Mutations in a minibinder against an Aha1-like domain

The target is Activator of Hsp90 ATPase homologue 1/2-like C-terminal domain-containing protein.

Target sequence: MNRQENDTTVSDREVVSVRVVNAPKELVFKAWTDPVHLQLWWGPKGFTNTFYEFDLKPGGNWRFTMHGPDGTDHPNHSVFVEILKPERLVFDHISGHVFRVTATFEEESSNRTKVTFRMLFESLQEFEKAEKYVIEGNEQNFDKLEAELKRMSG

Starting binder: MRRRGETEEERRRRLEREIRDARAQLFWEELFFPTFKSEEDKVRFLYRRFLRLAIDEALEPPPDVTLEVFRRLLEAEGTDDAEEIFRAVMGLER

Predicted complex (target, then binder):
Amino acid sequence: MNRQENDTTVSDREVVSVRVVNAPKELVFKAWTDPVHLQLWWGPKGFTNTFYEFDLKPGGNWRFTMHGPDGTDHPNHSVFVEILKPERLVFDHISGHVFRVTATFEEESSNRTKVTFRMLFESLQEFEKAEKYVIEGNEQNFDKLEAELKRMSG
Amino acid sequence: MRRRGETEEERRRRLEREIRDARAQLFWEELFFPTFKSEEDKVRFLYRRFLRLAIDEALEPPPDVTLEVFRRLLEAEGTDDAEEIFRAVMGLER
Repeated sequence: MNRQENDTTVSDREVVSVRVVNAPKELVFKAWTDPVHLQLWWGPKGFTNTFYEFDLKPGGNWRFTMHGPDGTDHPNHSVFVEILKPERLVFDHISGHVFRVTATFEEESSNRTKVTFRMLFESLQEFEKAEKYVIEGNEQNFDKLEAELKRMSG
Repeated sequence: MRRRGETEEERRRRLEREIRDARAQLFWEELFFPTFKSEEDKVRFLYRRFLRLAIDEALEPPPDVTLEVFRRLLEAEGTDDAEEIFRAVMGLER
């Protein structure tokens, strides 16, 4: 039987979510790279975080627990791959399902930034499992980012 | 199901919000594996996931599948997969 002809290239295993936010890219980059801010907005509605390690350098560990709204704990381990201030952040999520995140920050105007959030899954199978649900989770995460950016600007 | 005093438009917006919230939770639960302090916590988590799967399909969760019934279904199927129970109970093809 033919497979869906999705080539197994990077684009076939990648979910891309984009939002233009009302903040300059340096502030947006800070929200993604300063743990004081990142831990307040990372995750969808109802999730909170406790960070144990946030070593922002290539190869550095990011270890934390996400606390779900139902009281469940989700231990997380990621490793930073690339930090290009203020344009790009790349890290690998290596606990549970394996995927690479690439976040890029492009100036749209002096107070507006296009944030592109790319999630590259390890295989087509992992991509297909996540695909149905990933869009809404990322939209909620962007909503929390926007709220944090307002607090940082205020 | 419409709540008392709720207009049809209010009901529709509420259901849409509930579906989006269920999907976001299903996504994060799929990517970020939970840990549990007890078997009871695990069963409750799986039951809530079962309920979110019904919401995601815009279906009413079966009222006779309570937490205790759900626990027995997990045991009978020999599974920790809430989606498997959801498909079996709702008559959906695997």

Every structure here, and every gain, loss or lack of change in binding, is a computational estimate rather than a measurement.

1. Problem: Binder R52 forms a salt bridge with target D70. What does R52Y do to binding? Solution: It greatly impairs predicted binding, and no reliable pose emerges. Neutral tyrosine probably cannot replace the charge pairing. The starting binder remains the working design.

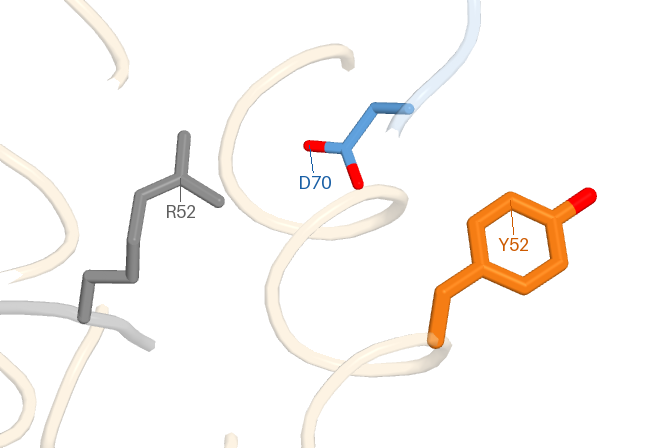
R52Y laid onto the earlier pose near target D70, with the old side chain gray, the new one orange and the target blue. Here and below, any dashes link polar atoms that lie close in one sampled model; the text follows the consensus of the predictions, so the two can differ.

2. Problem: Binder loop residue F32 rests against target M66, N76, H93 and F99, with a backbone hydrogen bond to H74. Does F32Q weaken the interaction? Solution: Yes, the predicted interaction is far weaker, and the binder's placement is uncertain. This partly hydrophobic pocket likely prefers a ring to a flexible amide.

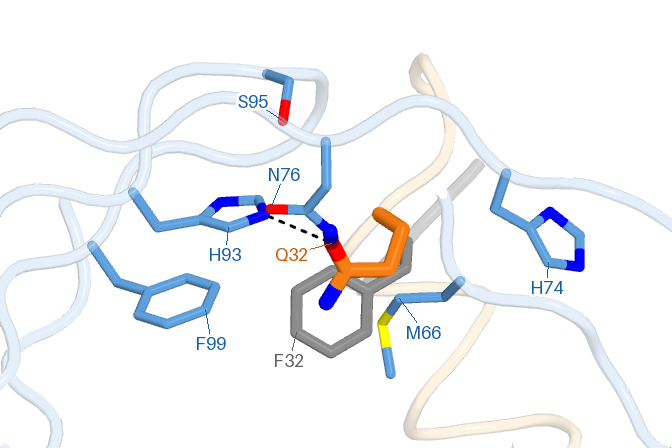
F32Q among target M66, H74, N76, H93 and F99.

3. Problem: Binder R48 lies against target D70. Does R48M compromise binding? Solution: Yes, predicted binding is severely compromised, with no dependable pose. Methionine is long but uncharged, which suggests that positive charge near D70 matters.

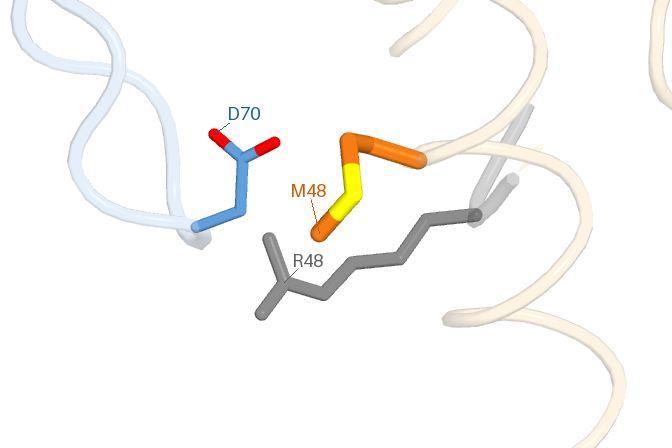
R48M beside target D70.

4. Problem: F27, on the binder's first helix, contacts target M119, Y133, V134 and G137. How does F27W affect binding? Solution: Modelled binding falls sharply, and no convincing complex forms. The larger indole may not fit against the target helix.

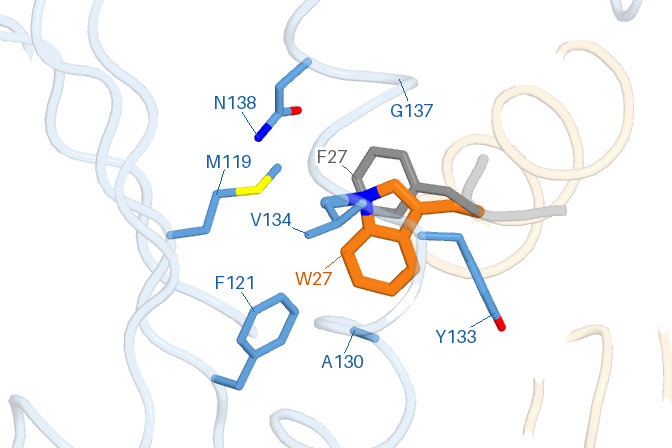
F27W with target M119, Y133, V134 and G137.

5. Problem: Binder D21 pairs with target K45 and hydrogen-bonds to Q140, while binder F33 covers target G96 and H97. Does D21L/F33Y weaken the interaction? Solution: Yes, it is predicted to be much weaker, with no trustworthy pose. Losing aspartate's polar contacts or adding a hydroxyl could be responsible; the variant does not separate them.

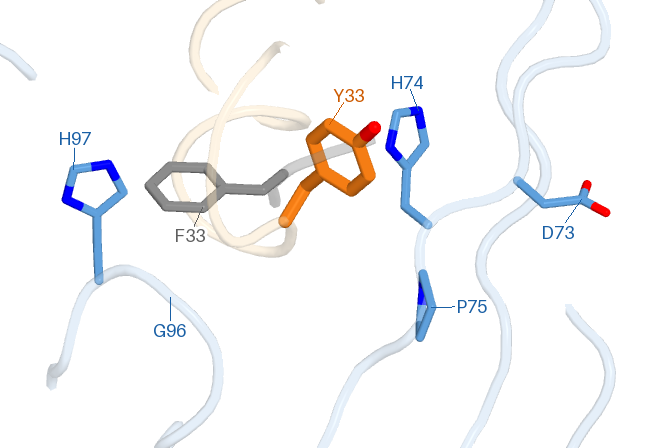
F33Y near target H74, P75, G96 and H97.

6. Problem: Binder F33 sits on target G96 and H97. Does F33I compromise binding? Solution: It doesn't; it strengthens predicted binding and enters the working design. I33 keeps only the G96 contact, but binder Q25 gains a hydrogen bond to the backbone of target K45, and binder F36 and F45 reach target T72 and H74, respectively. A smaller side chain may let the loop settle closer.

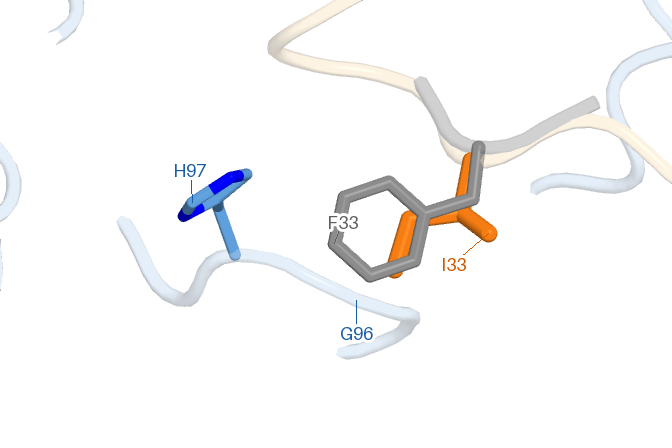
F33I beside target G96 and H97.

7. Problem: L53, on the binder's second helix, only grazes target Y133. What does L53F do to binding? Solution: It enhances computed binding and is carried forward. F53 also just brushes Y133, so the local contact does not explain the gain. A small shift in the fit may: binder R23 gains a salt bridge with target E136, and binder W28 meets target W42 and hydrogen-bonds to the G137 backbone. Binder Q25 loses its hydrogen bond, and binder F32 its packing against target H74.

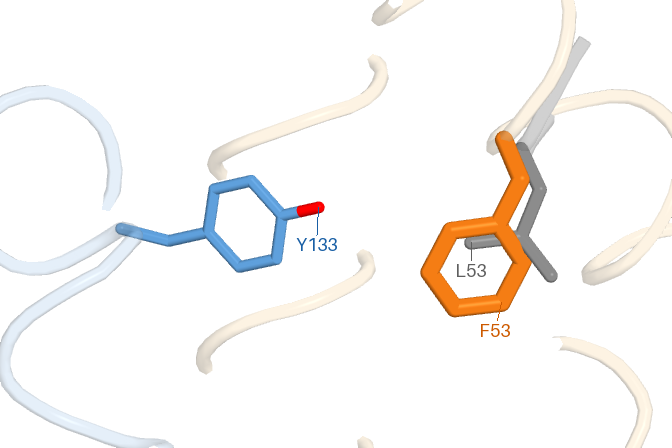
L53F beside target Y133.

8. Problem: Binder R17 has no lasting target contact, while binder D56 touches and hydrogen-bonds to target Y133. Does R17E/D56A weaken the interaction? Solution: No, the modelled interaction tightens, and both mutations join the working design. E17 forms a salt bridge with target K45, and A56 still touches Y133, which now hydrogen-bonds to binder E57. Among other shifts, binder E30 trades a salt bridge with target K129 for a hydrogen bond to H97. From this variant alone, either mutation could account for the gain.

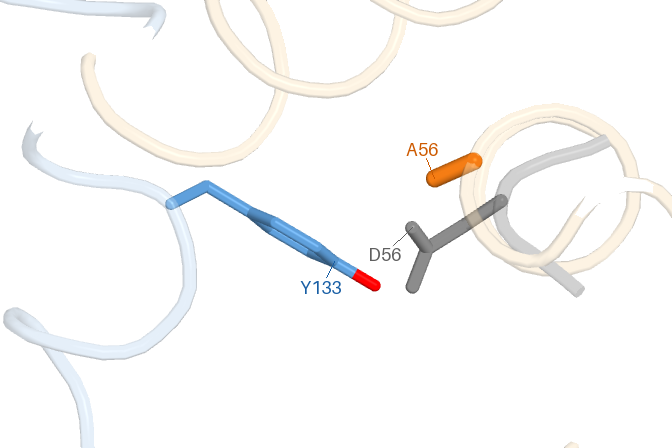
D56A beside target Y133.

9. Problem: Binder E29 leans on target H74. Does E29N compromise binding? Solution: Yes, predicted binding is compromised, so E29 stays. The shorter asparagine scarcely reaches target F47 and H74. Despite gains elsewhere, binder T35, F36 and F45 lose packing along target T72 to H74, suggesting a looser hold on that strand.

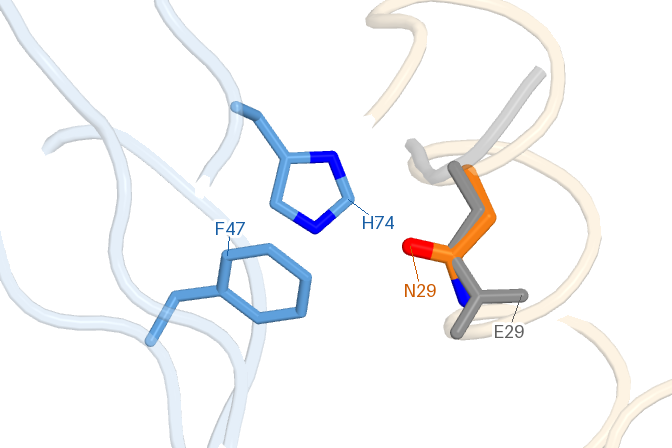
E29N near target F47 and H74.

10. Problem: Binder F32 now contacts target M66, N76 and H93, with its backbone bond to H74 intact. What effect does F32H have? Solution: It leaves predicted binding about the same, and F32 is retained. Histidine keeps the backbone bond, fits against M66, H74 and N76, and hydrogen-bonds to N76 and H93. Given the result with glutamine, a flat ring seems more important here than hydrophobicity alone.

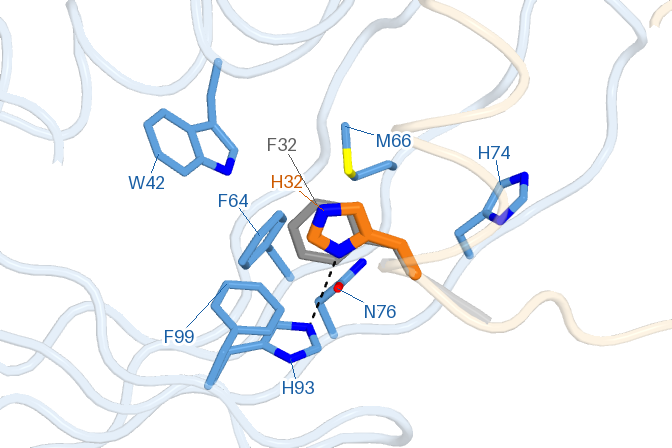
F32H among target M66, H74, N76 and H93.

11. Problem: Binder E17 forms a salt bridge with target K45. Does the reversion E17R weaken the interaction? Solution: No, the computed interaction is essentially unaffected, although R17 finds no steady partner. The bridge appears dispensable, which points to D56A as the source of the gain in variant 8. The working design keeps E17.

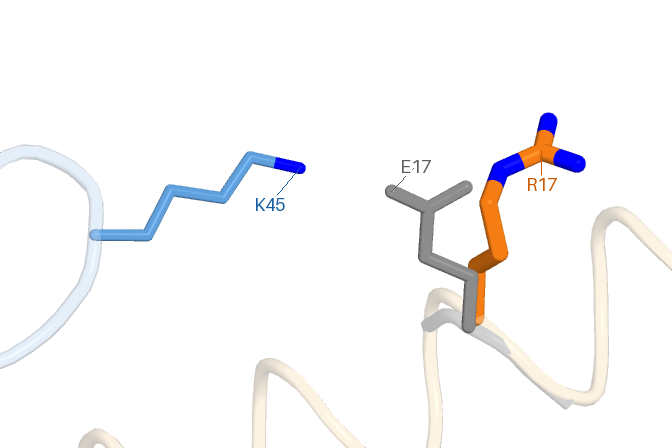
E17R near target K45.

12. Problem: Binder F27 nestles among target M119, A130, Y133, V134 and G137, and binder F36 touches target T72. Does F27K/F36Q compromise binding? Solution: Yes, predicted binding suffers greatly. K27 retains only Y133 and V134, Q36 has no stable contact, and binder W28 loses its packing with target W42 and N141 and its hydrogen bond to G137. A charge in a hydrophobic site is a likely cause, though F36Q may contribute.

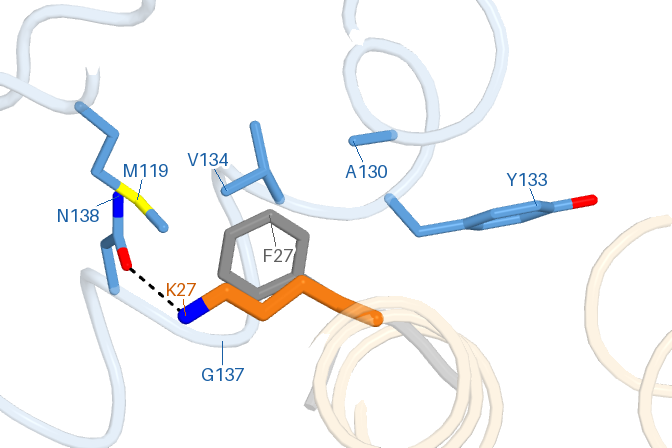
F27K with target M119, A130, Y133, V134 and G137.

13. Problem: Binder F53 now packs against target Y133, while binder E57 hydrogen-bonds to that tyrosine and pairs with target K132. What does F53M/E57V do to binding? Solution: It impairs modelled binding and is set aside. M53 makes no persistent contact, V57 only skims Y133, and binder R48 and D81 lose salt bridges to target D70 and K129. Either mutation could loosen the second helix's hold.

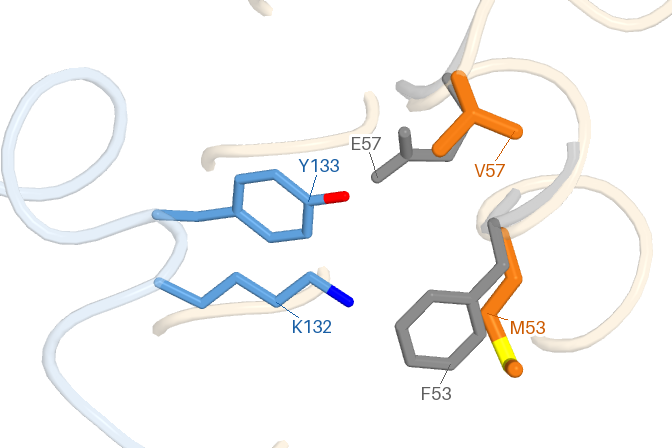
F53M/E57V near target K132 and Y133.

14. Problem: Binder I33 touches target G96. Does I33L weaken the interaction? Solution: No, predicted affinity hardly moves, and I33 stays. Leucine contacts both G96 and H97 of the target, so either aliphatic shape seems to suit this site.

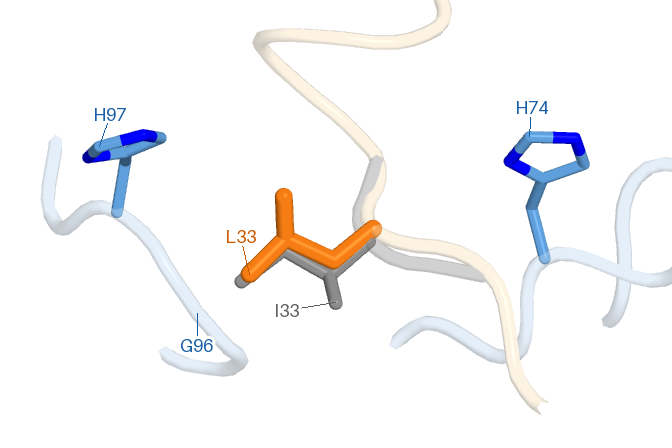
I33L near target H74, G96 and H97.

15. Problem: Binder F45 spans target T72 and H74. Does F45L compromise binding? Solution: Yes, binding is expected to weaken. Leucine reaches only T72, and binder T35 and F36 lose packing on the same target strand. The broad ring probably helps support the binder loop there.

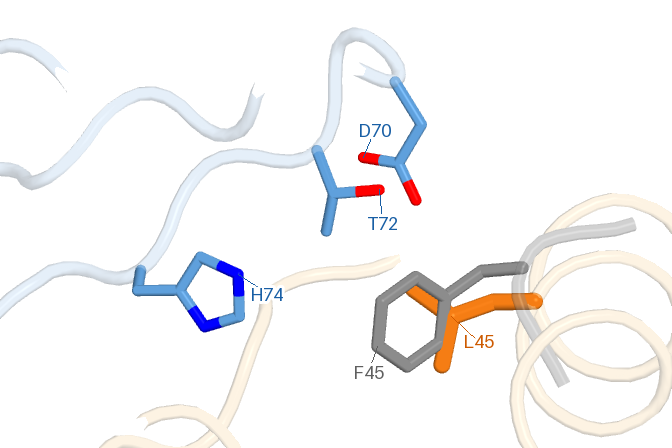
F45L with target D70, T72 and H74.

16. Problem: Binder R87 sits near another positive charge, target K132. How does R87K affect binding? Solution: It leaves computed binding essentially unchanged and is not adopted. Lysine keeps the same charge near K132, so any repulsion presumably persists.

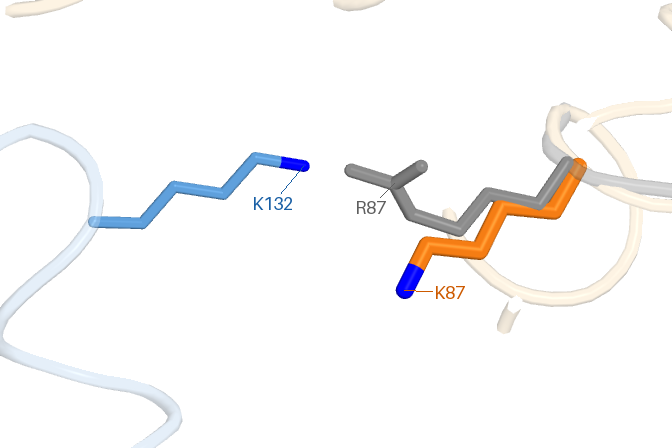
R87K near target K132.

17. Problem: Binder R87 remains close to target K132. Does R87N weaken the interaction? Solution: No, the predicted interaction is much the same, and R87 stays. N87 has no regular target contact, and binder E83 gains a salt bridge with target K129. The neighboring like charges apparently cost little.

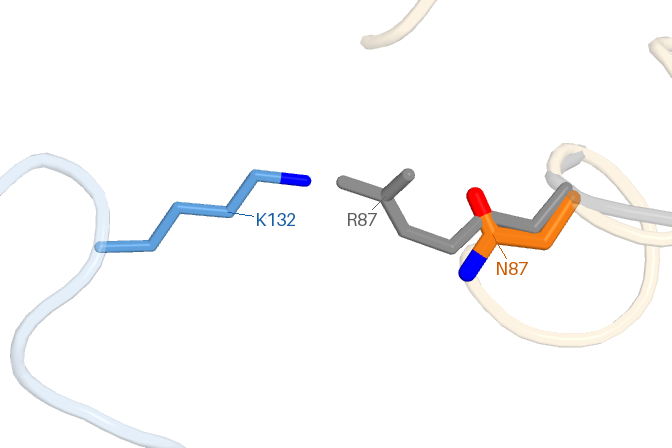
R87N near target K132.

18. Problem: Binder F45 lies across target T72 and H74. Does F45Y compromise binding? Solution: No, modelled binding is intact, though no better, so F45 stays. Tyrosine preserves both contacts, while binder Q25 loses touch with target P69. The contrast with leucine suggests that the ring is what matters.

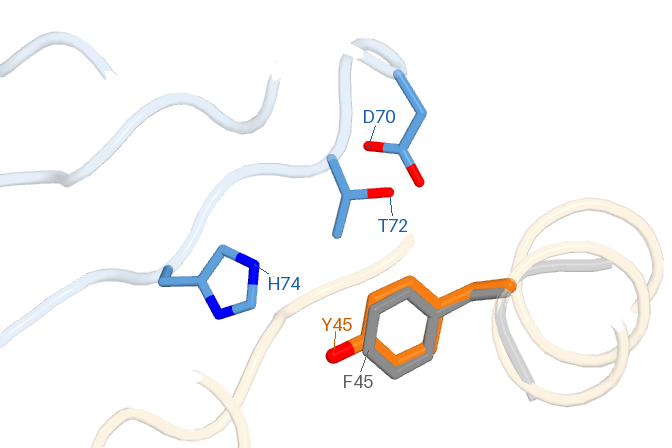
F45Y with target D70, T72 and H74.

The best design overall is variant 8, which carries R17E/F33I/L53F/D56A. It is predicted to bind far better than the start, with a confidently modelled interface.

Final binder: MRRRGETEEERRRRLEEEIRDARAQLFWEELFIPTFKSEEDKVRFLYRRFLRFAIAEALEPPPDVTLEVFRRLLEAEGTDDAEEIFRAVMGLER

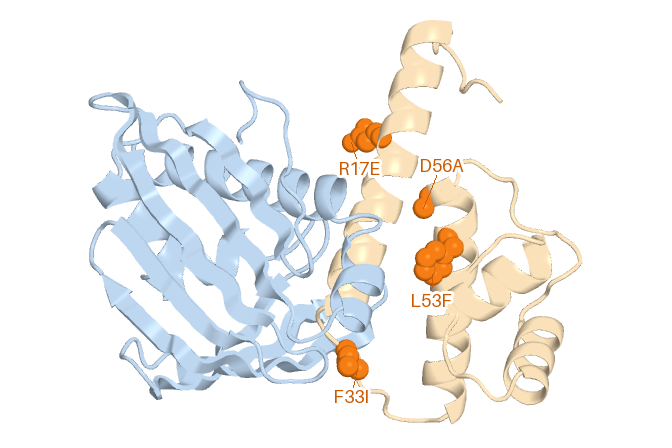
The final complex, with the target pale blue, the binder pale orange and the R17E/F33I/L53F/D56A side chains as orange spheres.

The predictions favor a hydrophobic center built on binder F27, W28, L31 and F32, although W28 and L31 are implicated only by their contacts. Position 27 suits phenylalanine, set against target M119 and the helix bearing Y133. Position 32 appears to need a ring, either phenylalanine or histidine, beside target M66, N76 and H93.

Around that center, they favor isoleucine or leucine at binder position 33, along with glutamate at 29 and phenylalanine or tyrosine at 45 against target H74. Near target Y133 and K132, the preferred binder combination is F53, A56 and E57. Binder R48 and R52, both near target D70 at the start, are worth keeping, even though R52 makes no steady contact in the final model. Charge at binder positions 17 and 87 matters little.

The binder changes to avoid, by these predictions, are extra bulk or probably a charge at 27, loss of the ring at 32 or 45, a shorter neutral side chain at 29, and uncharged replacements at 48 or 52.